# Fitting a nanobody to a DUF1491 protein

This site on the DUF1491 domain-containing protein of *Novispirillum itersonii* poses a mixed chemical problem. Nonpolar side chains and strand backbone lie between a helix bearing positive charges and a cluster of acidic residues, and a binder must accommodate them all.

Target: MSELRLNSKLRVQALIRSCAARDVFAAVVTSGDPDRGAVLVKLNLFAEGCQVLVQGRTVEGVVHWRLGTGPAPVPEAEADAFIDRQRTYDEDLWVVELENPKAVFDLFVVED

Starting nanobody: QVQLVESGGGLVQAGASLRLSCAASGSISIDDANAVGWYRQAPGKQRELVAAIQIGIDDANYADSVKGRFTISRDRAKNMVYLQMNSLKPEDTAVYYCNFRVIKGSRRDDSWGQGTQVTVSS

This is the structural model for those sequences.
């Protein structure tokens, strides 16, 4: 079971490589626990604001994403405040920032 | 303050190789950045990512158009970033820019070099 799951570092690497393949810049802002760290993705839309995706898993272990700041973009300061609050509760979090990420939105299966 | 100086550009024939270098100077090292990399801009086109190293995970990523032909690397002791460009095509003609990116909370600092011209003739 655990052998079939990528660790957190490998999942972050795969995400960044997928972004680069579609000409979307991604950066690791905060490194988390390489094995089990949860991943936050900050979507920087610049003039349109920011969104934050929070990674979770279903009971079957399937990775899914939730909009932590709500369905509409928010100011960058609000997104950063949300991220800072999550890091206060969990020191093992990864934070990855994507710039102008519309070309990779289909990589994220967002749960309603 | 970080100052970046690119070198190694030039005029070459298709199929040739070039190695670009980026020297970083000032009070900050490569290891203080979140990402270091190379971008390029051809006339009349937007600046595009070529390759970057994610410092925190020590992993490189590439644009599809250069994957397998270009290799990014760094030398921590010399504070240098390199781009080995093999099997050059006329489509690789552009000004190549070195970039250091620091992201701390909402603060984002991009440092750019002045660029080095690469021209690939058929």
């Amino acid at each position: 079971m655990s052998e079939l799951r990528l660790n957190s570092k490998l999942r972050v690497q795969a995400l960044i490589r997928s972004c680069a393949a579609r000409d979307v810049f991604a950066a690791v802002v905060t490194s988390g626990d390489p094995d089990r760290g949860a991943v936050l993705v900050k979507l920087n839309l610049f003039a349109e604001g920011c969104q934050v995706l929070v990674q979770g898993r279903t009971v079957e272990g399937v990775v899914h994403w939730r909009l932590g700041t709500g369905p509409a973009p928010v100011p960058e300061a609000e997104a950063d405040a949300f991220i800072d609050r999550q890091r206060t509760y969990d020191e093992d979090l990864w934070v990855v920032e994507l710039e102008n990420p519309k070309a990779v939105f289909d990589l994220f299966v967002v749960e309603d | 303050q970080v100052q970046l100086v690119e070198s190694g550009g030039g005029l070459v024939q298709a199929g040739a190789s070039l190695r670009l270098s980026c020297a970083a100077s000032g009070s900050i090292s490569i290891d203080d950045a979140n990402a270091v990399g190379w971008y390029r801009q051809a006339p009349g086109k937007q600046r595009e990512l070529v390759a970057a190293i994610q410092i925190g995970i020590d992993d490189a990523n590439y644009a599809d158009s250069v994957k397998g032909r270009f290799t990014i690397s760094r030398d921590r002791a010399k504070n240098m970033v390199y781009l080995q460009m093999n099997s050059l095509k006329p489509e690789d003609t552009a000004v190549y820019y070195c970039n250091f990116r620091v992201i701390k909370g909402s603060r984002r600092d991009d440092s750019w070099g002045q660029g080095t011209q690469v021209t690939v003739s058929s």

Every structure and binding effect described here was computed, not measured. Numbering is sequential along each chain rather than by an antibody scheme. Each step made replacements in the parent, the best nanobody up to that point.

## 1. Arg108→Glu

Arg108, in CDR3, formed salt bridges with the target's Glu76, Glu97 and Glu99, close to its Lys42. The variant was predicted to be far less able to bind. No reliable pose emerged, probably because the acidic cluster repelled the new carboxylate.

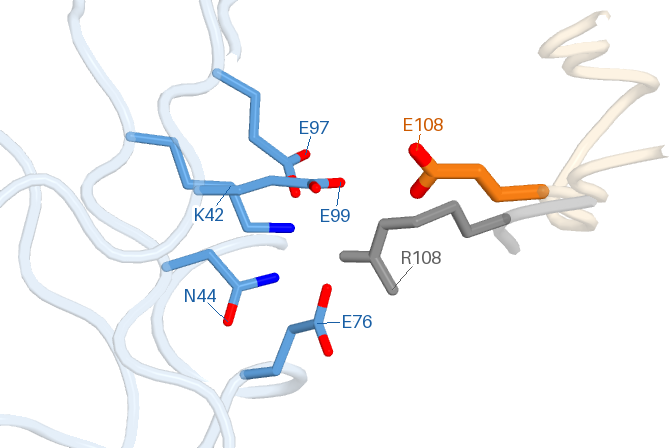
Arg108→Glu overlaid on the parent's pose near target Glu76, Glu97 and Glu99, with the old side chain gray, the new orange and the target blue. Only one of the repeated predictions is pictured each time, with dashes for its possible hydrogen bonds; only those that persist from model to model count as bonds in the text.

## 2. Ile103→Gly

Ile103, in CDR3, rested against the target's Val29. The model expected binding to rise, and this variant became the parent. Glycine made no lasting contact, and the binder's Asn34 lost its hydrogen bond to the target's Val28 backbone, so the contacts did not explain the gain.

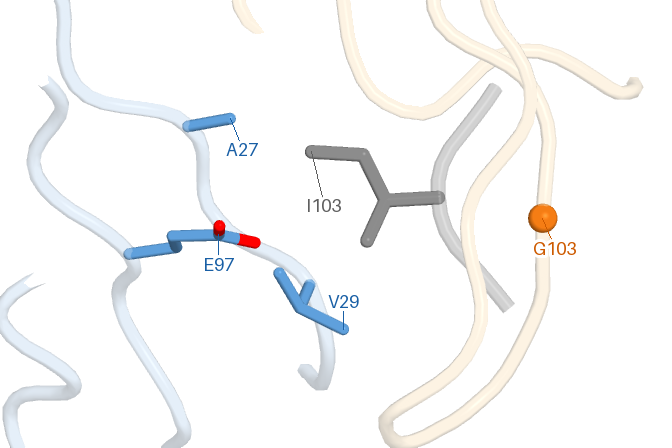
Ile103→Gly beside target Ala27, Val29 and Glu97.

## 3. Asp59→Pro/Arg101→Leu/Gly105→Ser

Asp59, in CDR2, touched the target's Gln13 and paired with Arg17. In CDR3, Arg101 lay against the target's Phe25 and Ala27 and paired with Glu99, while Gly105 grazed Val29. Predicted engagement was far worse than the parent's, with no dependable pose. Removing both salt bridges may have contributed.

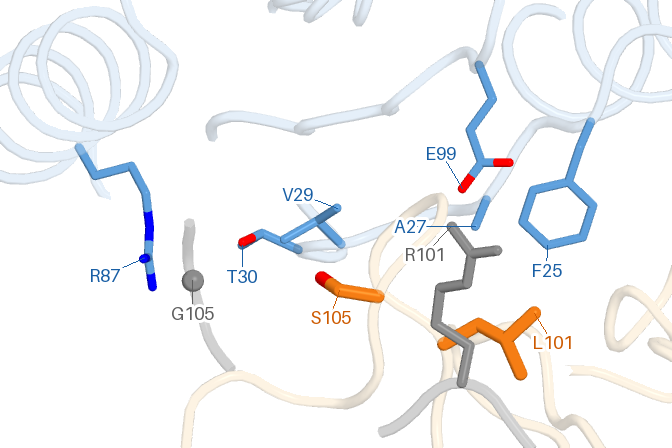
Arg101→Leu/Gly105→Ser near target Phe25, Val29 and Glu99.

## 4. Gly105→Pro

Gly105 only brushed the target's Val29. Once proline was introduced, the modelled interaction weakened. The ring settled against Val29, but the binder's Arg108 lost its salt bridge to Glu99, suggesting that a stiffer CDR3 fitted less well.

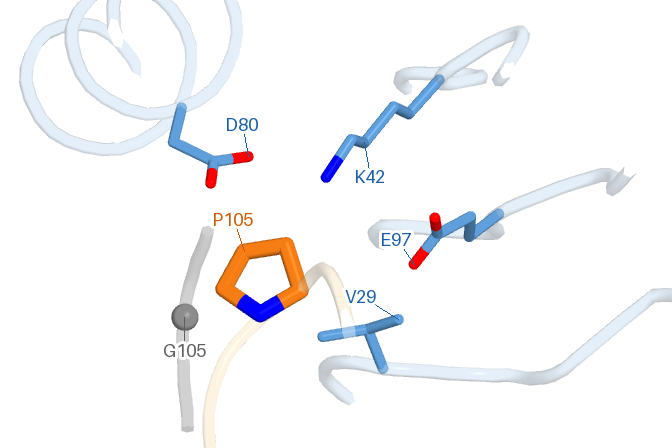
Gly105→Pro near target Val29 and Glu97, with the old binder overlaid on the new pose.

## 5. Asn34→Phe/Ile57→Thr/Ser106→Thr

Asn34, in CDR1, grazed the target's Val28 and Val29. Ile57, in CDR2, contacted its Lys9, Gln13, Val28 and Trp94, and Ser106, in CDR3, skimmed Lys42 and Asp80. The variant was expected to bind far less well. Without a reliable pose, no single replacement could be blamed.

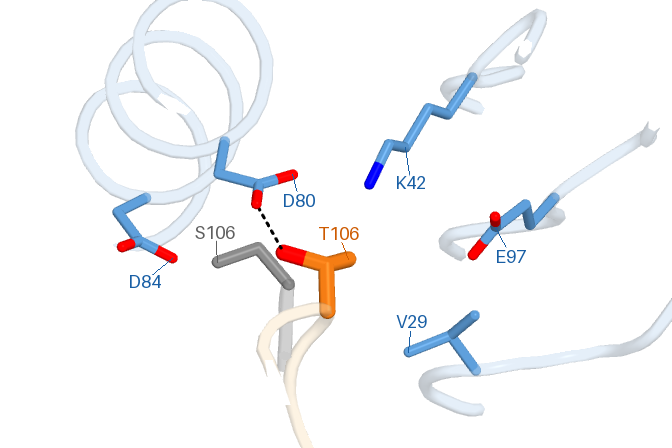
Ser106→Thr near target Lys42 and Asp80.

## 6. Asn34→Phe/Gln54→Glu/Gly105→Val

Asn34 and Gly105 lightly touched the target's strand around Val29. Gln54, in CDR2, lay against its Ile16 and hydrogen-bonded to the backbone of Ala26 and Val28. The model expected binding to fall sharply and found no convincing pose. Glutamate lacks glutamine's hydrogen-bond donor, one possible cause among these changes.

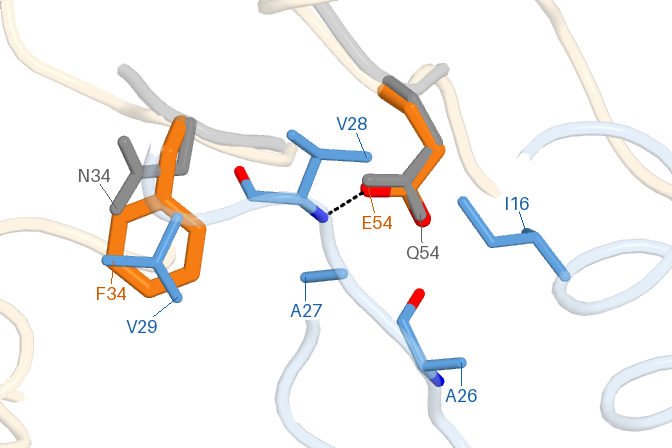
Gln54→Glu/Asn34→Phe near target Ile16, Ala26 and Val28.

## 7. Gly56→Leu

Gly56, in CDR2, made only glancing contact with the target's Ser31. With leucine in place, predicted engagement was far better, and the variant became the parent. Leu56 packed against the target's Val28 and Thr30, probably burying surface that glycine had left uncovered. The binder's framework Leu49 also gained a backbone hydrogen bond to Asp23.

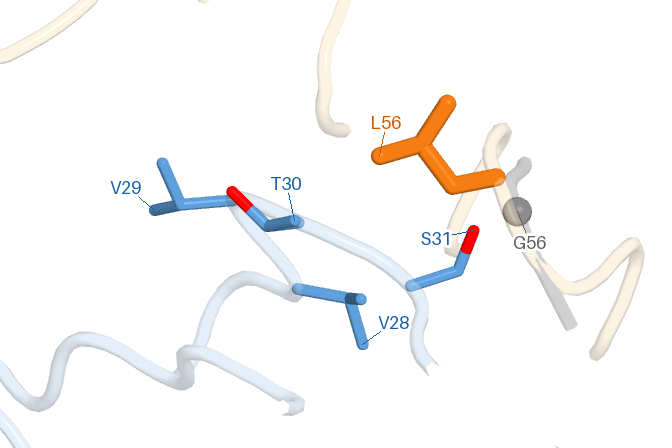
Gly56→Leu beside target Val28, Thr30 and Ser31.

## 8. Val102→Leu

Val102, in CDR3, had no steady contact with the target. The replacement severely undermined the modelled interaction. Leucine made no contact either, while the binder's Leu49 lost its bond to Asp23. An indirect effect on loop shape was possible, but the contacts left the cause unclear.

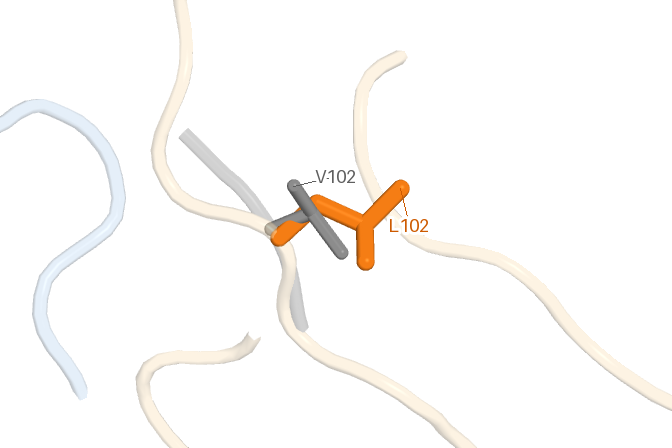
Val102→Leu, with the old binder overlaid on the new pose and no target residue close enough to draw.

## 9. Arg101→Lys/Ser106→Gly/Asp110→Leu

Arg101 touched the target's Phe25 and paired with Glu97 and Glu99. Ser106 grazed its Glu76 and Asp80, and Asp110, also in CDR3, sat near the like-charged Glu99. Predicted binding was far poorer. Lys101 kept Phe25 and Glu99 but not Glu97, the pose shifted, and the binder's Leu49 lost its contacts. Conserving the positive charge evidently did not protect this combination.

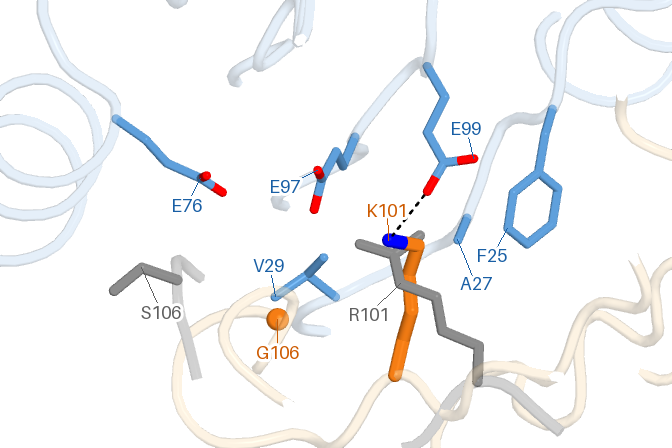
Arg101→Lys/Ser106→Gly near target Phe25, Glu97 and Glu99.

## 10. Leu56→Phe

Leu56 covered the target's Val28 and Thr30. For phenylalanine, the model expected binding to fall. The ring reached Val29 as well, but the binder's Leu49 lost its bond to Asp23. Perhaps the larger, flat side chain seated the nanobody less well.

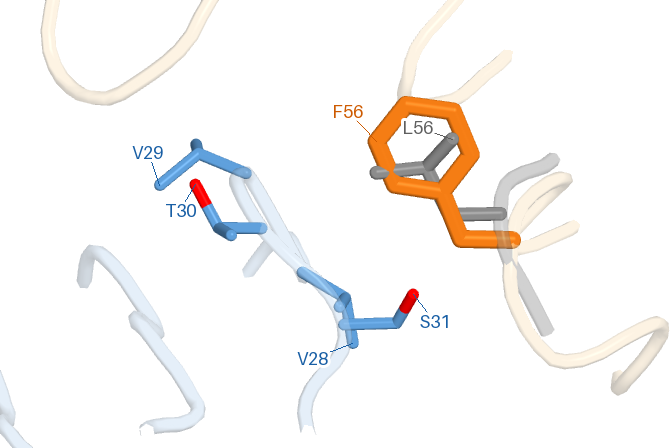
Leu56→Phe beside target Val28, Val29 and Thr30.

## 11. Arg108→Asp

Arg108 still bridged the target's Glu76, Glu97 and Glu99. With aspartate there, computed engagement was far worse. Asp108 held no contact and the pose shifted, with the binder's framework Tyr39 now bonding to Glu99. As in step 1, charge repulsion was the likely cause.

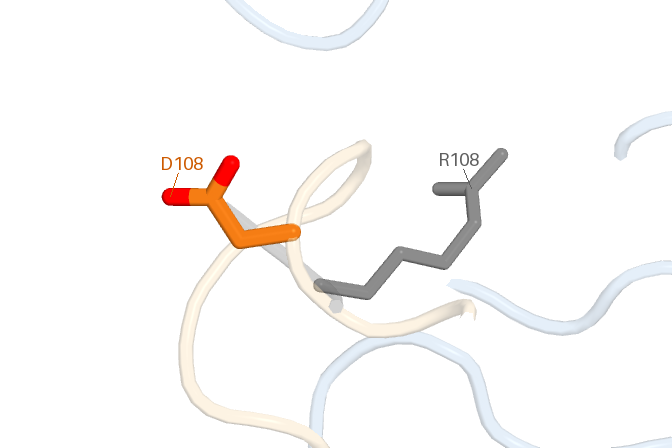
Arg108→Asp, with the old binder overlaid on the new pose and no target residue close enough to draw.

## 12. Ala35→Val/Gly103→Ile/Arg107→Tyr

Ala35, in CDR1, touched the target's Phe25, while Gly103 and Arg107, in CDR3, had no steady contacts. The modelled interaction strengthened, and this variant became the parent. Val35 met the target's Phe25 and Ala27, Ile103 met Phe25 and Val29, and Tyr107 stayed clear. The binder's Asn34 regained its bond to Val28, although Leu49 lost its contacts. Fuller nonpolar packing may have helped, but no replacement was isolated, and removing Ile103 had been favorable in step 2.

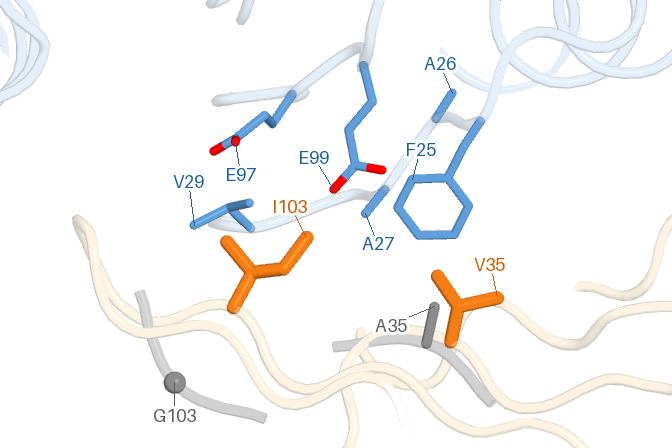
Ala35→Val/Gly103→Ile near target Phe25, Ala27 and Val29.

## 13. Asn34→Ile/Leu56→Met/Arg101→Phe

Asn34 bonded to the target's Val28 backbone, Leu56 spanned Val28 to Thr30, and Arg101 touched Phe25 and paired with Glu99. The variant was predicted to be far less able to bind. Ile34 met the target's Val29, Met56 kept only Val28, and Phe101 lay on Phe25 and Ala27. The new packing apparently could not repay the lost polar bonds and narrower coverage at position 56.

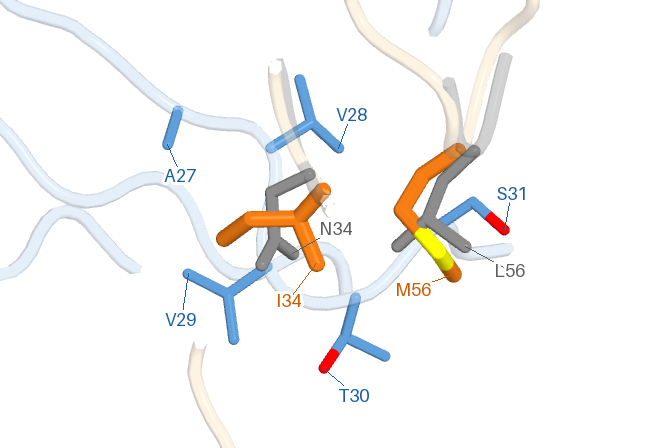
Leu56→Met/Asn34→Ile beside target Val28, Val29 and Thr30.

## 14. Val35→Tyr

Val35 lay against the target's Phe25 and Ala27. The model expected binding to hold, and the parent was kept. Tyr35 touched only Phe25, suggesting that this position had room for a ring but gained nothing from it.

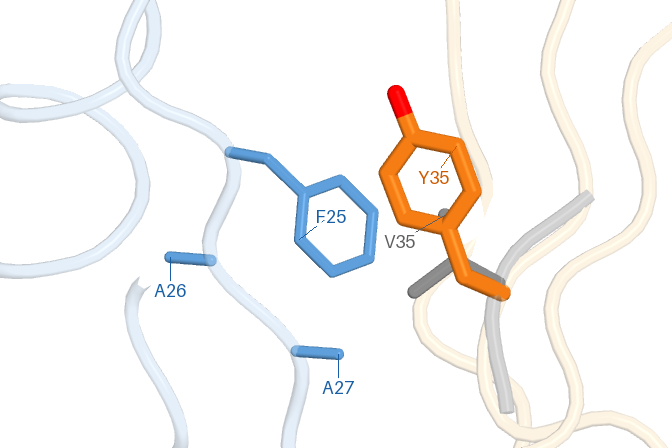
Val35→Tyr beside target Phe25 and Ala27.

## 15. Ala60→Lys

Ala60, in CDR2, hydrogen-bonded through its backbone to the target's Arg17. Predicted engagement was about as good as that of the parent, which was retained. Lysine kept the bond, presumably because it did not depend on the side chain.

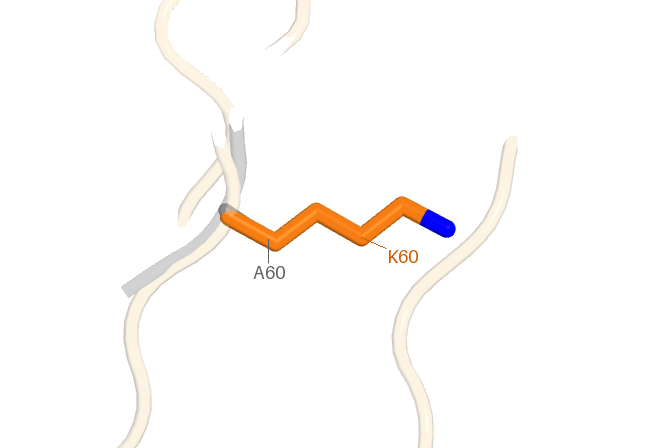
Ala60→Lys, with no target residue close enough to draw.

## 16. Arg101→Tyr

Arg101 combined packing on the target's Phe25 with a salt bridge to Glu99. With tyrosine, the modelled interaction weakened. Tyr101 kept Phe25 and hydrogen-bonded to Glu99, while the binder's Ile103 slipped off Phe25. A neutral hydroxyl was probably a poorer partner for the carboxylate.

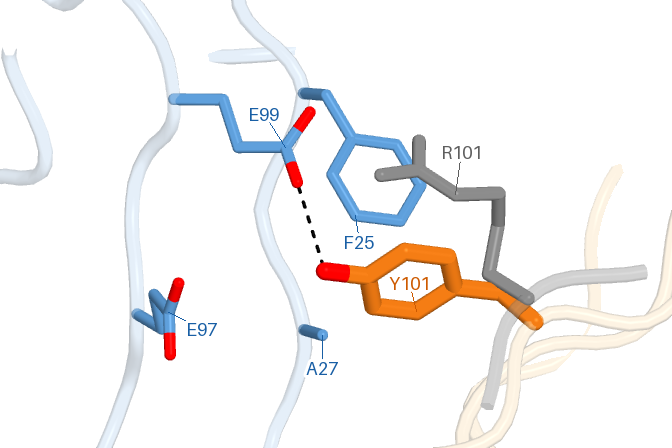
Arg101→Tyr near target Phe25 and Glu99.

## 17. Gln54→Leu/Ile57→Leu/Ser106→Asn

Gln54 touched the target's Ile16 and Ala27 and bonded to the Ala26 and Val28 backbone. Ile57 rested on its Val28 and Trp94, and Ser106 on Glu76. The variant was expected to bind far less well. Leu57 additionally reached the target's Lys9, Val12 and Gln13, but Leu54 kept only Ile16, and Asn106 merely grazed Glu76 and Asp80. Losing Gln54's hydrogen bonds was a plausible, though unisolated, cause.

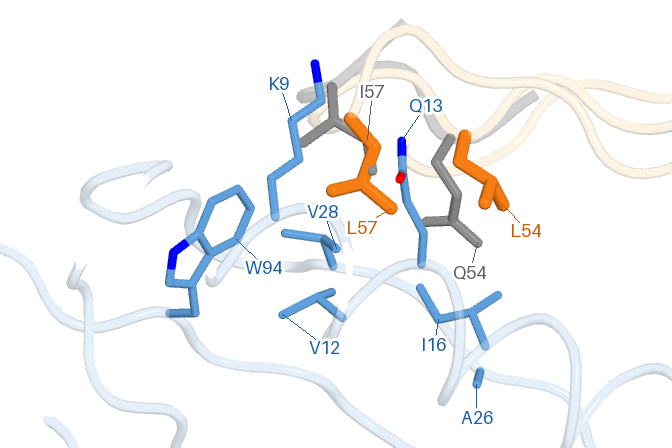
Ile57→Leu/Gln54→Leu near target Ile16, Ala26, Val28 and Trp94.

## 18. Arg108→His

Arg108 paired with the target's Glu76, Glu97 and Glu99, near Lys42. The model expected binding to hold, and the parent stayed. His108 hydrogen-bonded to Glu76, and the binder's Ile103 traded Phe25 for Glu97. The salt bridges thus seemed dispensable, perhaps because histidine also eased repulsion from Lys42.

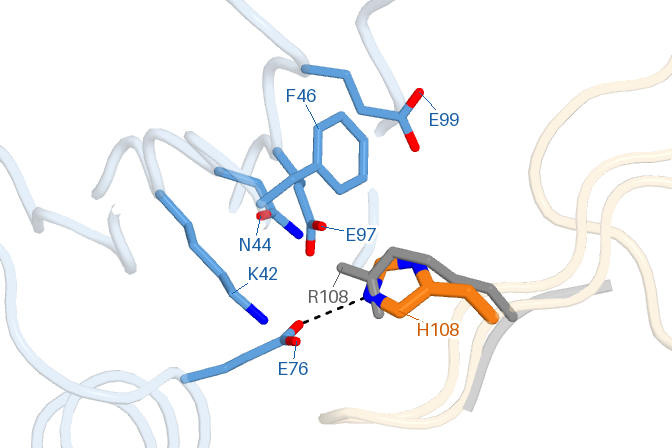
Arg108→His near target Lys42, Glu76, Glu97 and Glu99.

## 19. Val35→Ala/Leu56→Arg/Asp110→Ser

Val35 touched the target's Phe25 and Ala27, Leu56 covered Val28 to Thr30, and Asp110 had no steady contact. Predicted engagement was worse than the parent's. Ala35 lost Ala27, Arg56 packed only on Val28 while bonding to the Val29 backbone, and Ser110 stayed clear. Thinner nonpolar coverage may have outweighed the framework contacts that the binder's Leu49 regained.

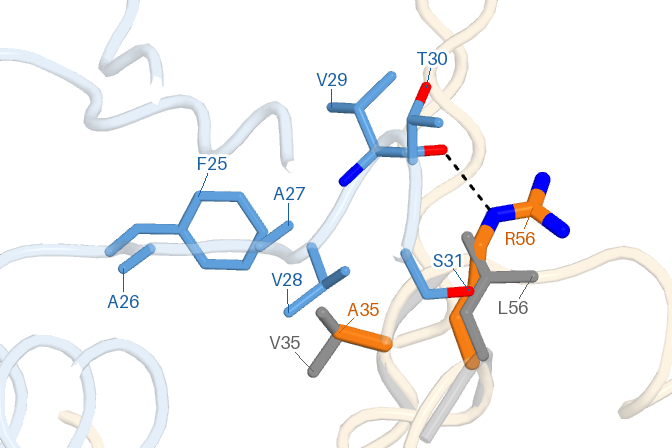
Leu56→Arg/Val35→Ala near target Phe25, Ala27, Val28 and Val29.

## What this target wants from a binder

The best design came from step 12 and carried Ala35→Val/Gly56→Leu/Arg107→Tyr, with Ile103 restored. It was predicted to bind far better than the start, through a confidently modelled interface.

Final nanobody: QVQLVESGGGLVQAGASLRLSCAASGSISIDDANVVGWYRQAPGKQRELVAAIQILIDDANYADSVKGRFTISRDRAKNMVYLQMNSLKPEDTAVYYCNFRVIKGSYRDDSWGQGTQVTVSS

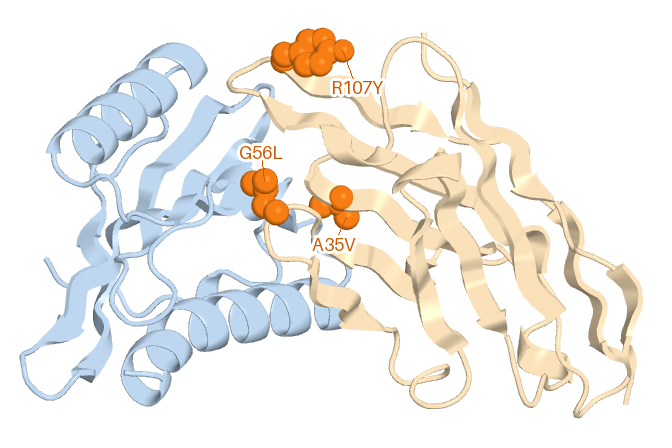
The final complex, with the target pale blue, the binder pale orange and side chains differing from the start as orange spheres.

The predictions favored nonpolar cover over the target's Phe25 to Thr30. Leucine at binder position 56 gave the clearest gain and outperformed phenylalanine. Val35, Ile57 and Ile103 completed the cover, although position 35 tolerated tyrosine and isoleucine's value at 103 was uncertain.

They also favored polar partners for the target's polar groups: the binder's Asn34 and Gln54 for the strand backbone, and Asp59 for Arg17, though these were replaced only in combinations. Facing the acidic cluster, arginine was preferred to tyrosine at 101, while arginine or histidine served at 108.

The changes to avoid, by these predictions, were an acid at 108, proline at 105 and leucine at 102, even though that last position lay away from the target.